The target is the RNA-binding protein KhpA from Mesoaciditogaceae.

Target sequence: MDLKEPLEFFIKSVSKEPQLVKISEKFEGKKVIYEIFVSEEDIGQIIGKDGRTIKSIDLILRSLKKGEGEFELKVIR

Starting nanobody, numbered sequentially along the chain: QVQLVESGGGVVQAGGSLRLSCAASGSIYRINSMAWYRQAPGNVRRLVAAIRAADGSTNYEDSVRGRFTISRDNAENTVSLQMNSLKPEDTAIYYCNVDLIIASPRLTYTSWGQGTQVTVSS

Predicted starting complex, target first:
Amino acid sequence: MDLKEPLEFFIKSVSKEPQLVKISEKFEGKKVIYEIFVSEEDIGQIIGKDGRTIKSIDLILRSLKKGEGEFELKVIR
Amino acid sequence: QVQLVESGGGVVQAGGSLRLSCAASGSIYRINSMAWYRQAPGNVRRLVAAIRAADGSTNYEDSVRGRFTISRDNAENTVSLQMNSLKPEDTAIYYCNVDLIIASPRLTYTSWGQGTQVTVSS
């Protein structure tokens, strides 16, 4: 299951400049690495205090994937 | 946010040596790994060397293996690249890169330095 669209939706929903959000995919074997590009001003927002925002997004995505496949989220500055 | 300060670039004759240094400051996250990348004119940015914080394991691009040594100072969050036996093809902008763990190893944040020029003349 491809999580790019739901991830993009969540990231845009918490971004001040959603038009600058870009999600890229990289593959390491069977693992997908979702690279998250946002404006400099939005980096703190999408990570959240103590990482709570991005952790919540991660948990939701893992629920959608129902434990199948492996992925990681990487915020790019 | 994390700030990366690179130093040590410059001009050197072929066969010479340079030592690059990069200090990470302002970080509130645990360092996962630190690395050096380089970009020659007209080319994409490519990995030169990386070092993992957990066990100190290193990875090198084949063309620099045996000539370059990456090392890390845990106490100062500083990574260095010792570059020996430099060749004209090593000429590039060298970028420091840090990979940080936000909440778990699968949630990371990557930051880049501004780059430092290394020029190797023949």
């Amino acid at each position: 299951m491809d999580l790019k669209e739901p991830l993009e939706f969540f990231i845009k929903s918490v971004s001040k400049e959603p038009q600058l959000v870009k999600i890229s995919e990289k593959f390491e074997g069977k693992k997908v690495i979702y690279e998250i590009f946002v404006s400099e001003e939005d980096i703190g927002q999408i990570i959240g205090k103590d990482g709570r925002t991005i952790k919540s997004i991660d948990l939701i995505l893992r629920s959608l994937k129902k434990g199948e496949g492996e992925f990681e989220l990487k915020v790019i500055r | 946010q994390v700030q990366l300060v690179e130093s040590g670039g410059g001009v050197v004759q072929a066969g010479g040596s340079l030592r690059l240094s990069c200090a990470a400051s302002g970080s509130i996250y645990r360092i996962n790994s630190m690395a050096w990348y380089r970009q020659a004119p007209g080319n994409v940015r490519r990995l030169v060397a990386a070092i993992r914080a957990a066990d100190g394991s290193t990875n090198y691009e084949d063309s620099v293996r045996g000539r370059f040594t990456i090392s890390r100072d845990n106490a100062e969050n500083t990574v260095s690249l010792q570059m020996n036996s430099l060749k004209p093809e090593d000429t590039a902008i060298y970028y420091c890169n840090v990979d940080l763990i936000i909440a778990s190893p699968r949630l990371t944040y990557t930051s880049w330095g501004q780059g430092t020029q290394v020029t190797v003349s023949s």

All structures and outcomes here are computed rather than measured, with effects on binding inferred from models of the complex.

Trial 1. If R106→P, in the binder's CDR3, is tested, it is predicted to come out far behind the starting design, which serves as the reference. R106 forms a salt bridge with target D58, lies against target R62 and E72, and shares a backbone hydrogen bond with target L73. The proline variant has no reliable pose. Proline lacks an amide hydrogen and restricts the backbone, so it may disturb pairing with the target strand as well as removing the long side chain. R106 stays.

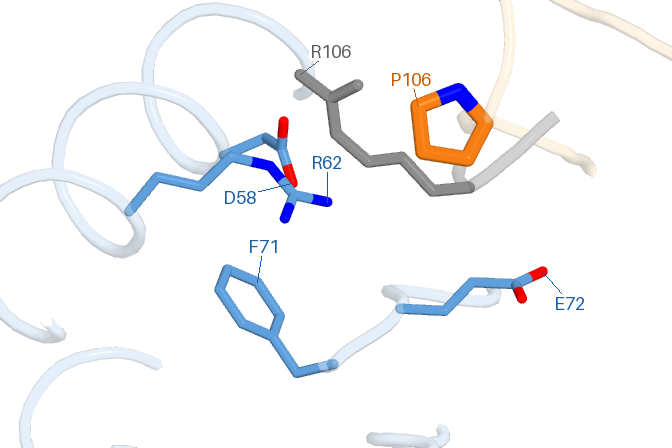
Binder R106→P near target D58, R62, F71 and E72, with the old side chain in gray, the new one in orange and target residues in blue. Dashes in these pictures mark polar contacts in a single prediction; the description keeps to bonds found in a majority of the models.

Trial 2. Should S111→N be made in CDR3, predicted recognition of the target will improve greatly. Serine hydrogen-bonds to target R77, and asparagine keeps that bond while also resting against the arginine, plausibly because it reaches farther. Elsewhere, binder L107 gains contact with target I54, while the salt bridge from binder R106 to target D58 and the hydrogen bond from binder T110 to target K74 disappear. This variant becomes the reference.

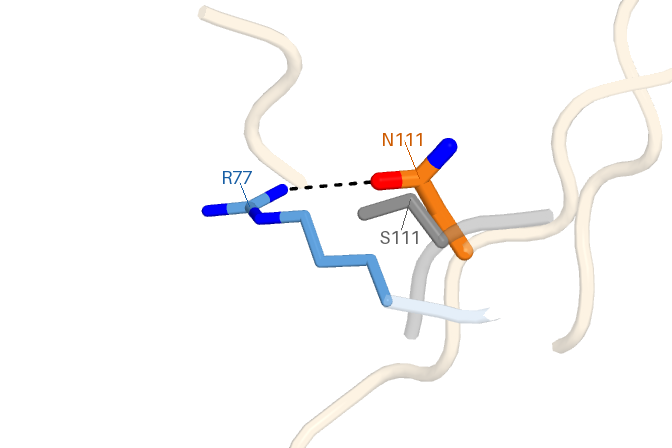
Binder S111→N beside target R77.

Trial 3. Relative to the reference, Y29→S in CDR1 makes the nanobody a poorer predicted binder. Tyrosine only grazes I47 on a target helix, and serine makes no consistent contact. Losing a little hydrophobic cover could matter, but so marginal a contact is a weak explanation. Y29 is retained.

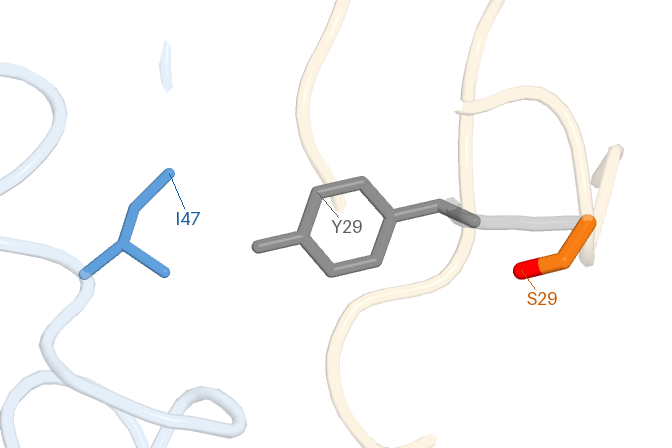
Binder Y29→S with target I47.

Trial 4. With P105→H in place in CDR3, the binder roughly matches the reference in predicted binding. Proline and histidine each just brush target E72, which suggests that this side chain contributes little to the interface. The mutation is not carried forward.

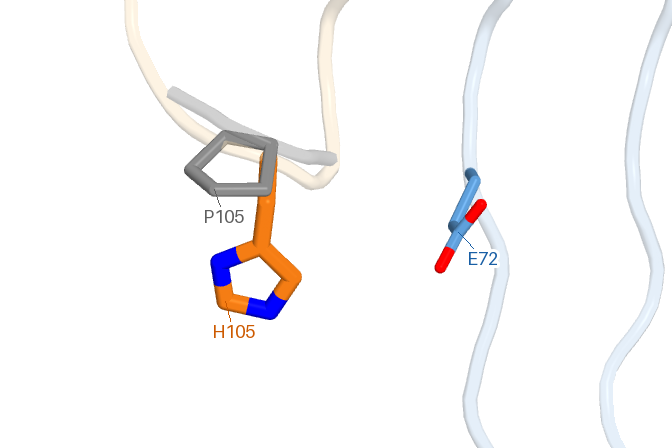
Binder P105→H next to target E72.

Trial 5. Following D99→F in CDR3, predicted binding to the target is sharply reduced. Aspartate forms a salt bridge with K74 on the target strand, whereas the phenylalanine variant cannot be placed with confidence. A bulky, uncharged ring is probably a poor substitute for a small acid facing a lysine. The reference keeps D99.

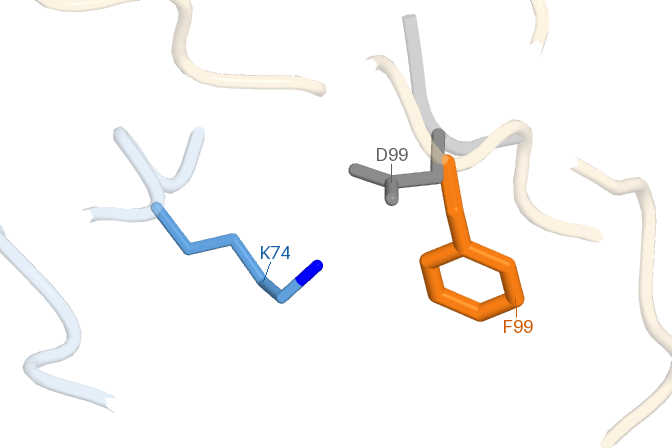
Binder D99→F near target K74, with the variant laid onto the earlier design's pose.

Trial 6. Probably, T108→N and N111→D together in CDR3 leave the binder holding the target much less tightly, according to the prediction. N108 keeps the backbone hydrogen bonds to target L73 and V75, but only leans on target K74, to which threonine hydrogen-bonds. D111 stays against target R77 and exchanges its hydrogen bond for a salt bridge. Binder V2 also loses its backbone hydrogen bond to R77, and binder L107 leaves target I54. The new charge pair does not rescue the variant, though the loss cannot be assigned to either mutation alone. Both are dropped.

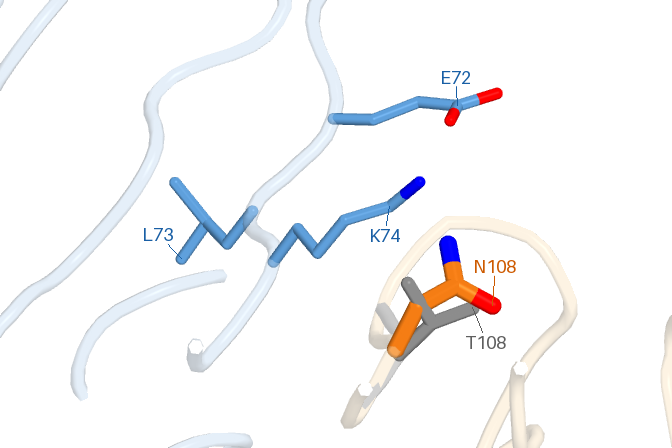
Binder T108→N with target E72, L73 and K74.

Trial 7. If I102→F in CDR3 is tested, it is expected to fall far behind the reference. Isoleucine nestles against I47 and I54, a hydrophobic patch on the target's helices, and no dependable pose emerges with phenylalanine. Since both side chains are hydrophobic, the likely difficulty is the size and shape of the ring. I102 remains.

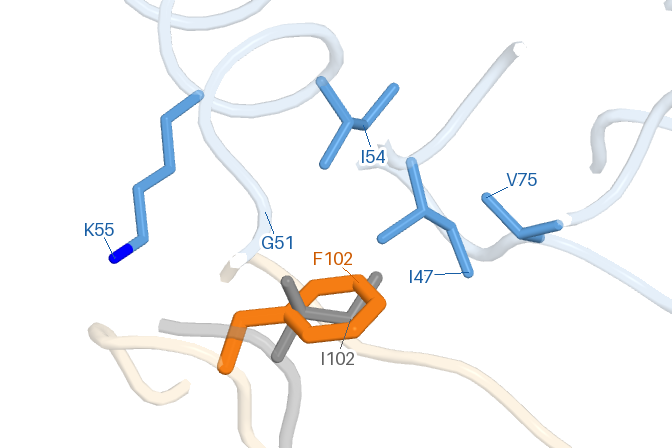
Binder I102→F among target I47, G51, I54, K55 and V75.

Trial 8. Should A103→D be made in CDR3, modelled recognition of the target will continue essentially unaltered. Alanine sits against target K55, and aspartate preserves that contact and adds a salt bridge. The attraction may do no more than repay the cost of drawing both charges away from water. The reference keeps alanine.

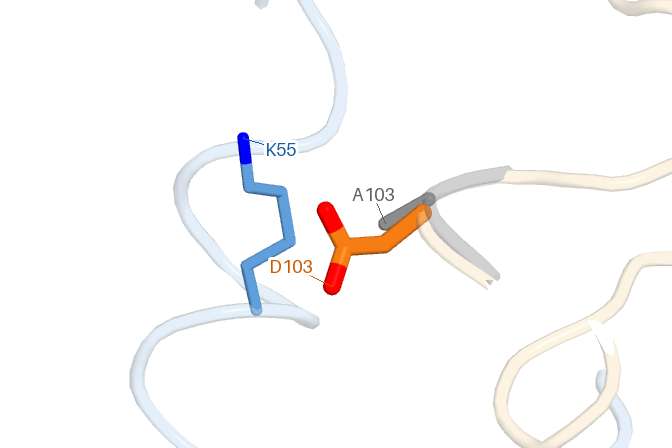
Binder A103→D beside target K55.

Trial 9. Relative to the reference, T108→Y makes the nanobody a far poorer binder in the model. Tyrosine maintains the backbone bonds to target L73 and V75 and lies across target E72 and K74. However, the hydrogen bond to K74 goes, as does the contact between binder T110 and that lysine. Threonine's compact, β-branched side chain may suit this paired strand better than a large ring. T108 stays.

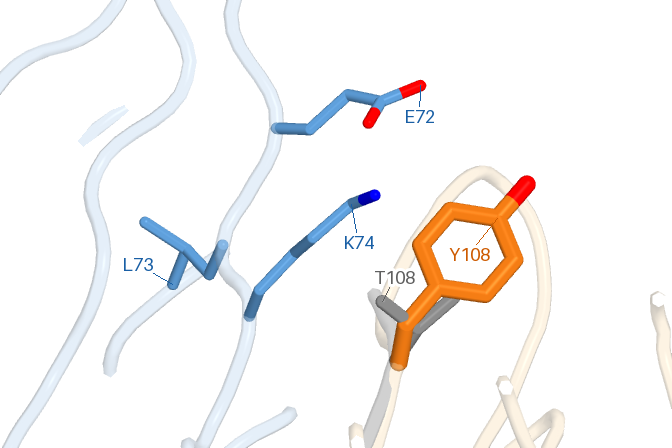
Binder T108→Y alongside target E72, L73 and K74.

Trial 10. With L107→V and Y109→V in place in CDR3, the binder is predicted to perform about as well as the reference. V107 still meets target I54 and D58 but no longer reaches K55 or L73. Where Y109 spans target I43, I47, V75 and R77, valine touches only V75. Binder V2, D99 and T108 also lose polar links, the first to target R77 and the others to target K74. The contacts do not explain why so much can go at no apparent cost. Neither mutation is adopted.

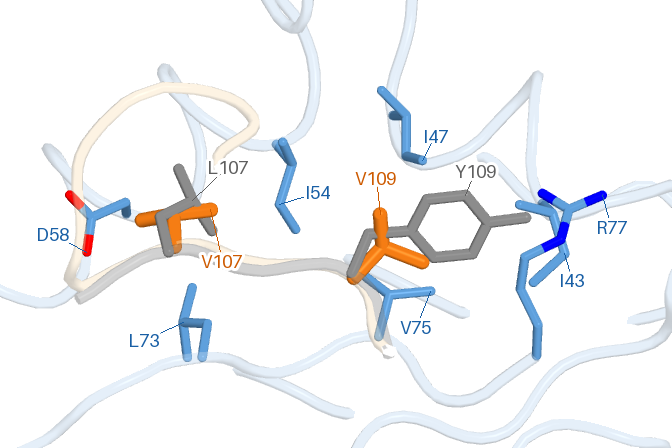
Binder L107→V and Y109→V with target I43, I47, I54, D58, L73, V75 and R77.

Trial 11. Following R106→I and Y109→W, computed binding is greatly reduced. In the reference, R106 lies along target R62 and E72 and pairs with the backbone of target L73, while Y109 covers a largely hydrophobic patch. The double variant yields no trustworthy pose. Isoleucine may lack arginine's reach, or tryptophan may crowd the patch, but this trial cannot separate the two. Both mutations are discarded.

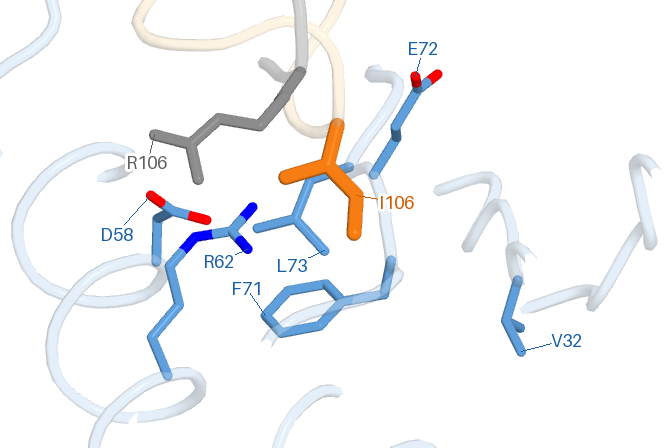
Binder R106→I near target D58, R62, E72 and L73, with the variant laid onto the earlier design's pose.

Trial 12. Probably, L107→V and T110→N in CDR3 leave the binder holding the target more tightly, as modelled. Valine again keeps target I54 and D58 while giving up K55 and L73. N110 does what threonine does, touching target K74 and I76 and pairing with the backbone of V75 and R77. No new contact accounts for the gain, and this comparison alone credits neither mutation. Both join N111 in the new reference.

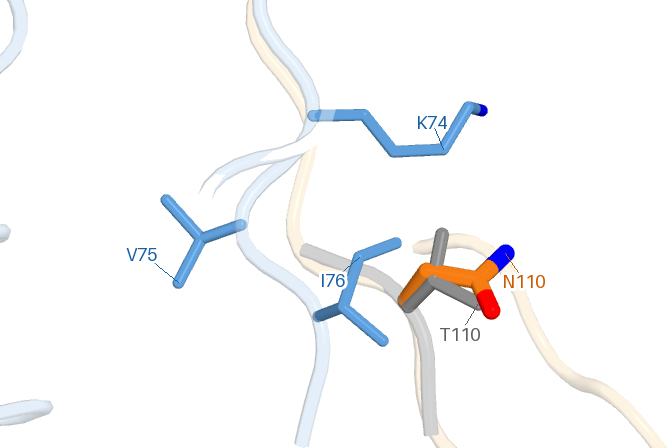
Binder T110→N with target K74, V75 and I76.

Trial 13. If Y29→F is tested, it should come out far behind the reference in predicted binding. This CDR1 mutation removes only a hydroxyl from a residue that skims target I47, yet the complex no longer has a convincing pose. The slight contact does not explain an effect this large. Tyrosine is kept.

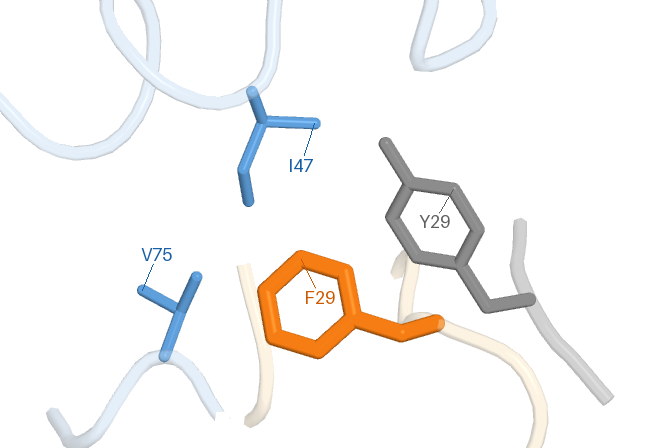
Binder Y29→F near target I47 and V75, with the variant laid onto the earlier design's pose.

Trial 14. Should T108→Q be made, predicted recognition of the target will deteriorate severely. Like asparagine and tyrosine, glutamine preserves the backbone bonds to target L73 and V75 but touches target K74 without hydrogen-bonding to it. That bond also vanishes in trial 10 with no net penalty, so it is unlikely to be the whole reason. All three replacements lack threonine's β-branch, which may help hold the strand extended. T108 remains.

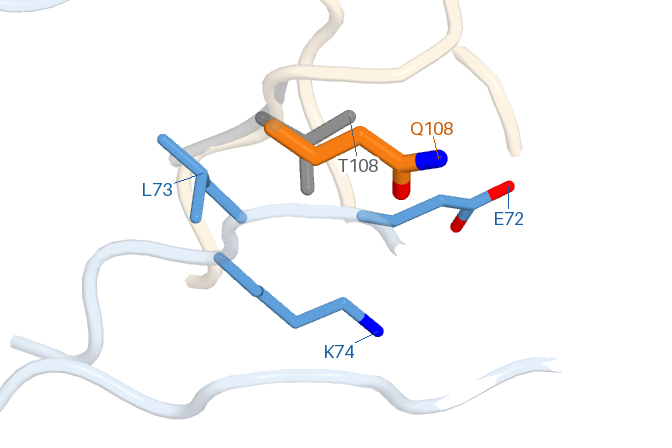
Binder T108→Q next to target E72, L73 and K74.

Trial 15. Relative to the reference, D99→E with V107→I gives a poorer predicted binder. Glutamate retains the salt bridge to target K74, and isoleucine adds target K55 to valine's contacts with I54 and D58. The longer acid or the larger branched side chain might fit less comfortably, but the contacts single out neither. The pair is set aside.

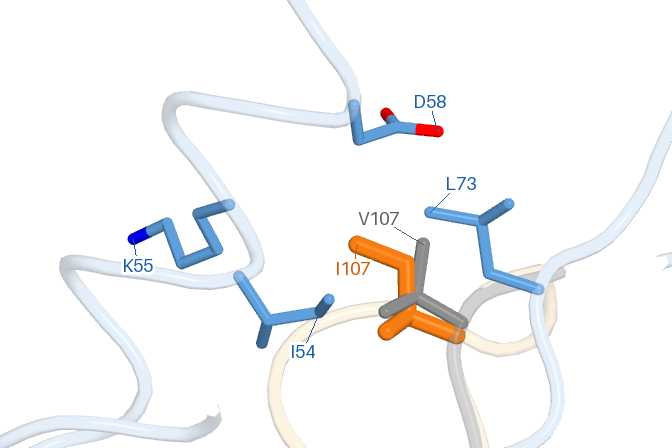
Binder V107→I among target I54, K55, D58 and L73.

Trial 16. With V107→L in place, the binder is predicted to outperform the reference. Restoring leucine keeps target I54 and D58 and recovers K55 and L73, so its shape seems well suited to bridging the target's helix and strand. This variant becomes the reference. It differs from the trial 2 design only by T110→N, which points to that mutation as the source of the gain in trial 12.

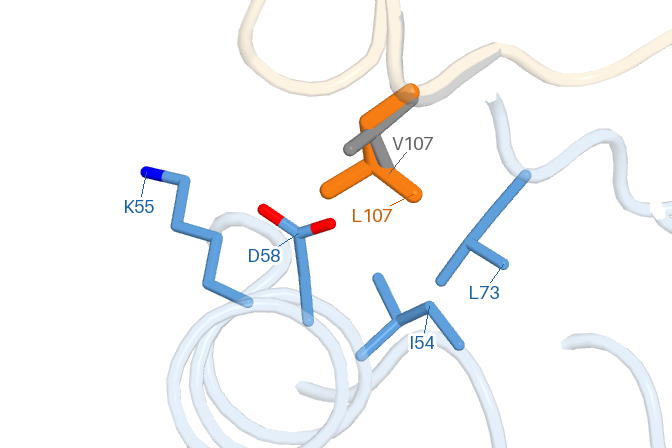
Binder V107→L among target I54, K55, D58 and L73.

Trial 17. Following Y29→S on this newer reference, modelled binding is about the same. The glancing contact with target I47 goes, along with the hydrogen bond from binder N111 to target R77. The same mutation is unfavorable in trial 3, so its effect may depend on the surrounding sequence, although the contacts do not show how. Y29 stays.

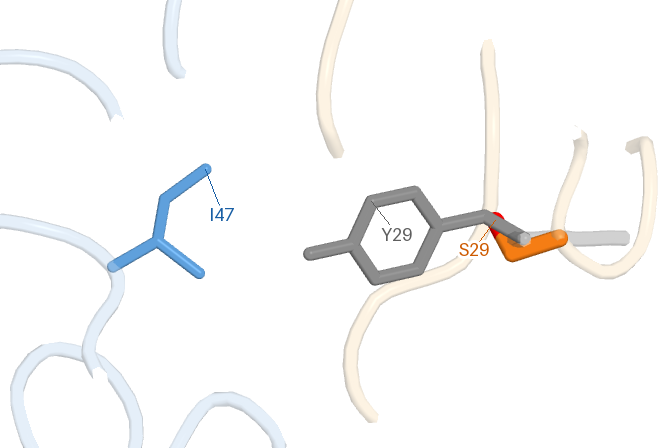
Binder Y29→S beside target I47.

Trial 18. Probably, Y109→M leaves the binder holding the target less tightly, going by the prediction. Methionine retains target V75 and R77 but misses the helical residues I43 and I47. Binder V2 and N111 lose their hydrogen bonds to R77, and binder N110 loses contact with target I76. Lost coverage alone is an incomplete explanation, since valine covers even less in trial 10, albeit alongside another mutation. Flexible methionine may support the strand less well than tyrosine or valine. The mutation is not kept.

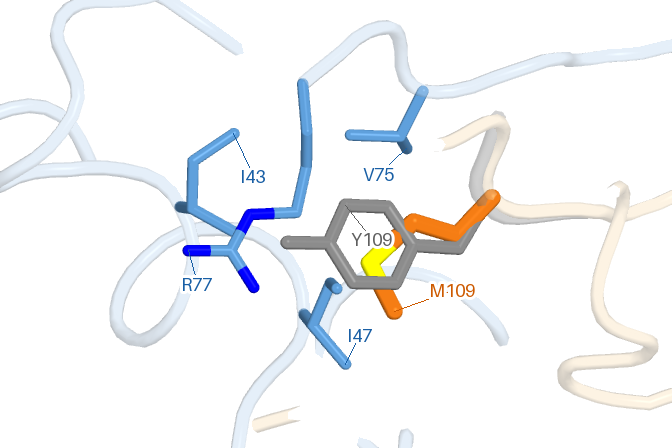
Binder Y109→M with target I43, I47, V75 and R77.

The best design overall is the reference from trial 16. It carries T110→N and S111→N, has a confidently modelled interface, and is predicted to bind far better than the starting nanobody.

Final sequence: QVQLVESGGGVVQAGGSLRLSCAASGSIYRINSMAWYRQAPGNVRRLVAAIRAADGSTNYEDSVRGRFTISRDNAENTVSLQMNSLKPEDTAIYYCNVDLIIASPRLTYNNWGQGTQVTVSS

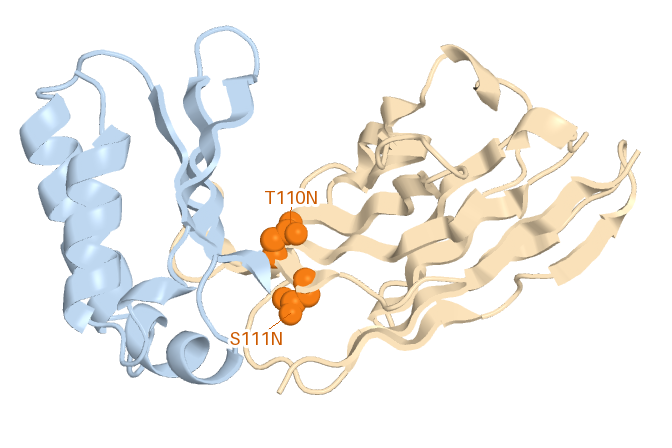
The whole final complex, with the target in pale blue, the binder in pale orange and the side chains changed by T110→N and S111→N as orange spheres.

The predictions favor a binder whose CDR3 runs along the target strand from L73 to R77, with backbone hydrogen bonds from binder positions 106, 108 and 110. Along this stretch they favor long-reaching arginine at 106, small β-branched threonine at 108, and asparagine at both 110 and 111. N111 engages target R77, as does the backbone of binder framework residue V2, while the advantage of N110 has no evident explanation in the contacts.

Facing the target's helices, the preferred binder side chains are hydrophobic and of particular shapes: isoleucine at 102 against target I47 and I54, leucine at 107 reaching across to target L73, and tyrosine at 109 over target I43, I47 and V75, although valines at 107 and 109 together are tolerated. Aspartate at binder position 99 suits target K74. Tyrosine is the safest choice at binder position 29, despite making little contact.

In the binder, the predictions argue against proline at 106, phenylalanine at 29, 99 or 102, tyrosine or glutamine at 108, and methionine at 109. They also give no reason to add salt bridges for their own sake, since neither variant with a new one, to target K55 or R77, improves predicted binding.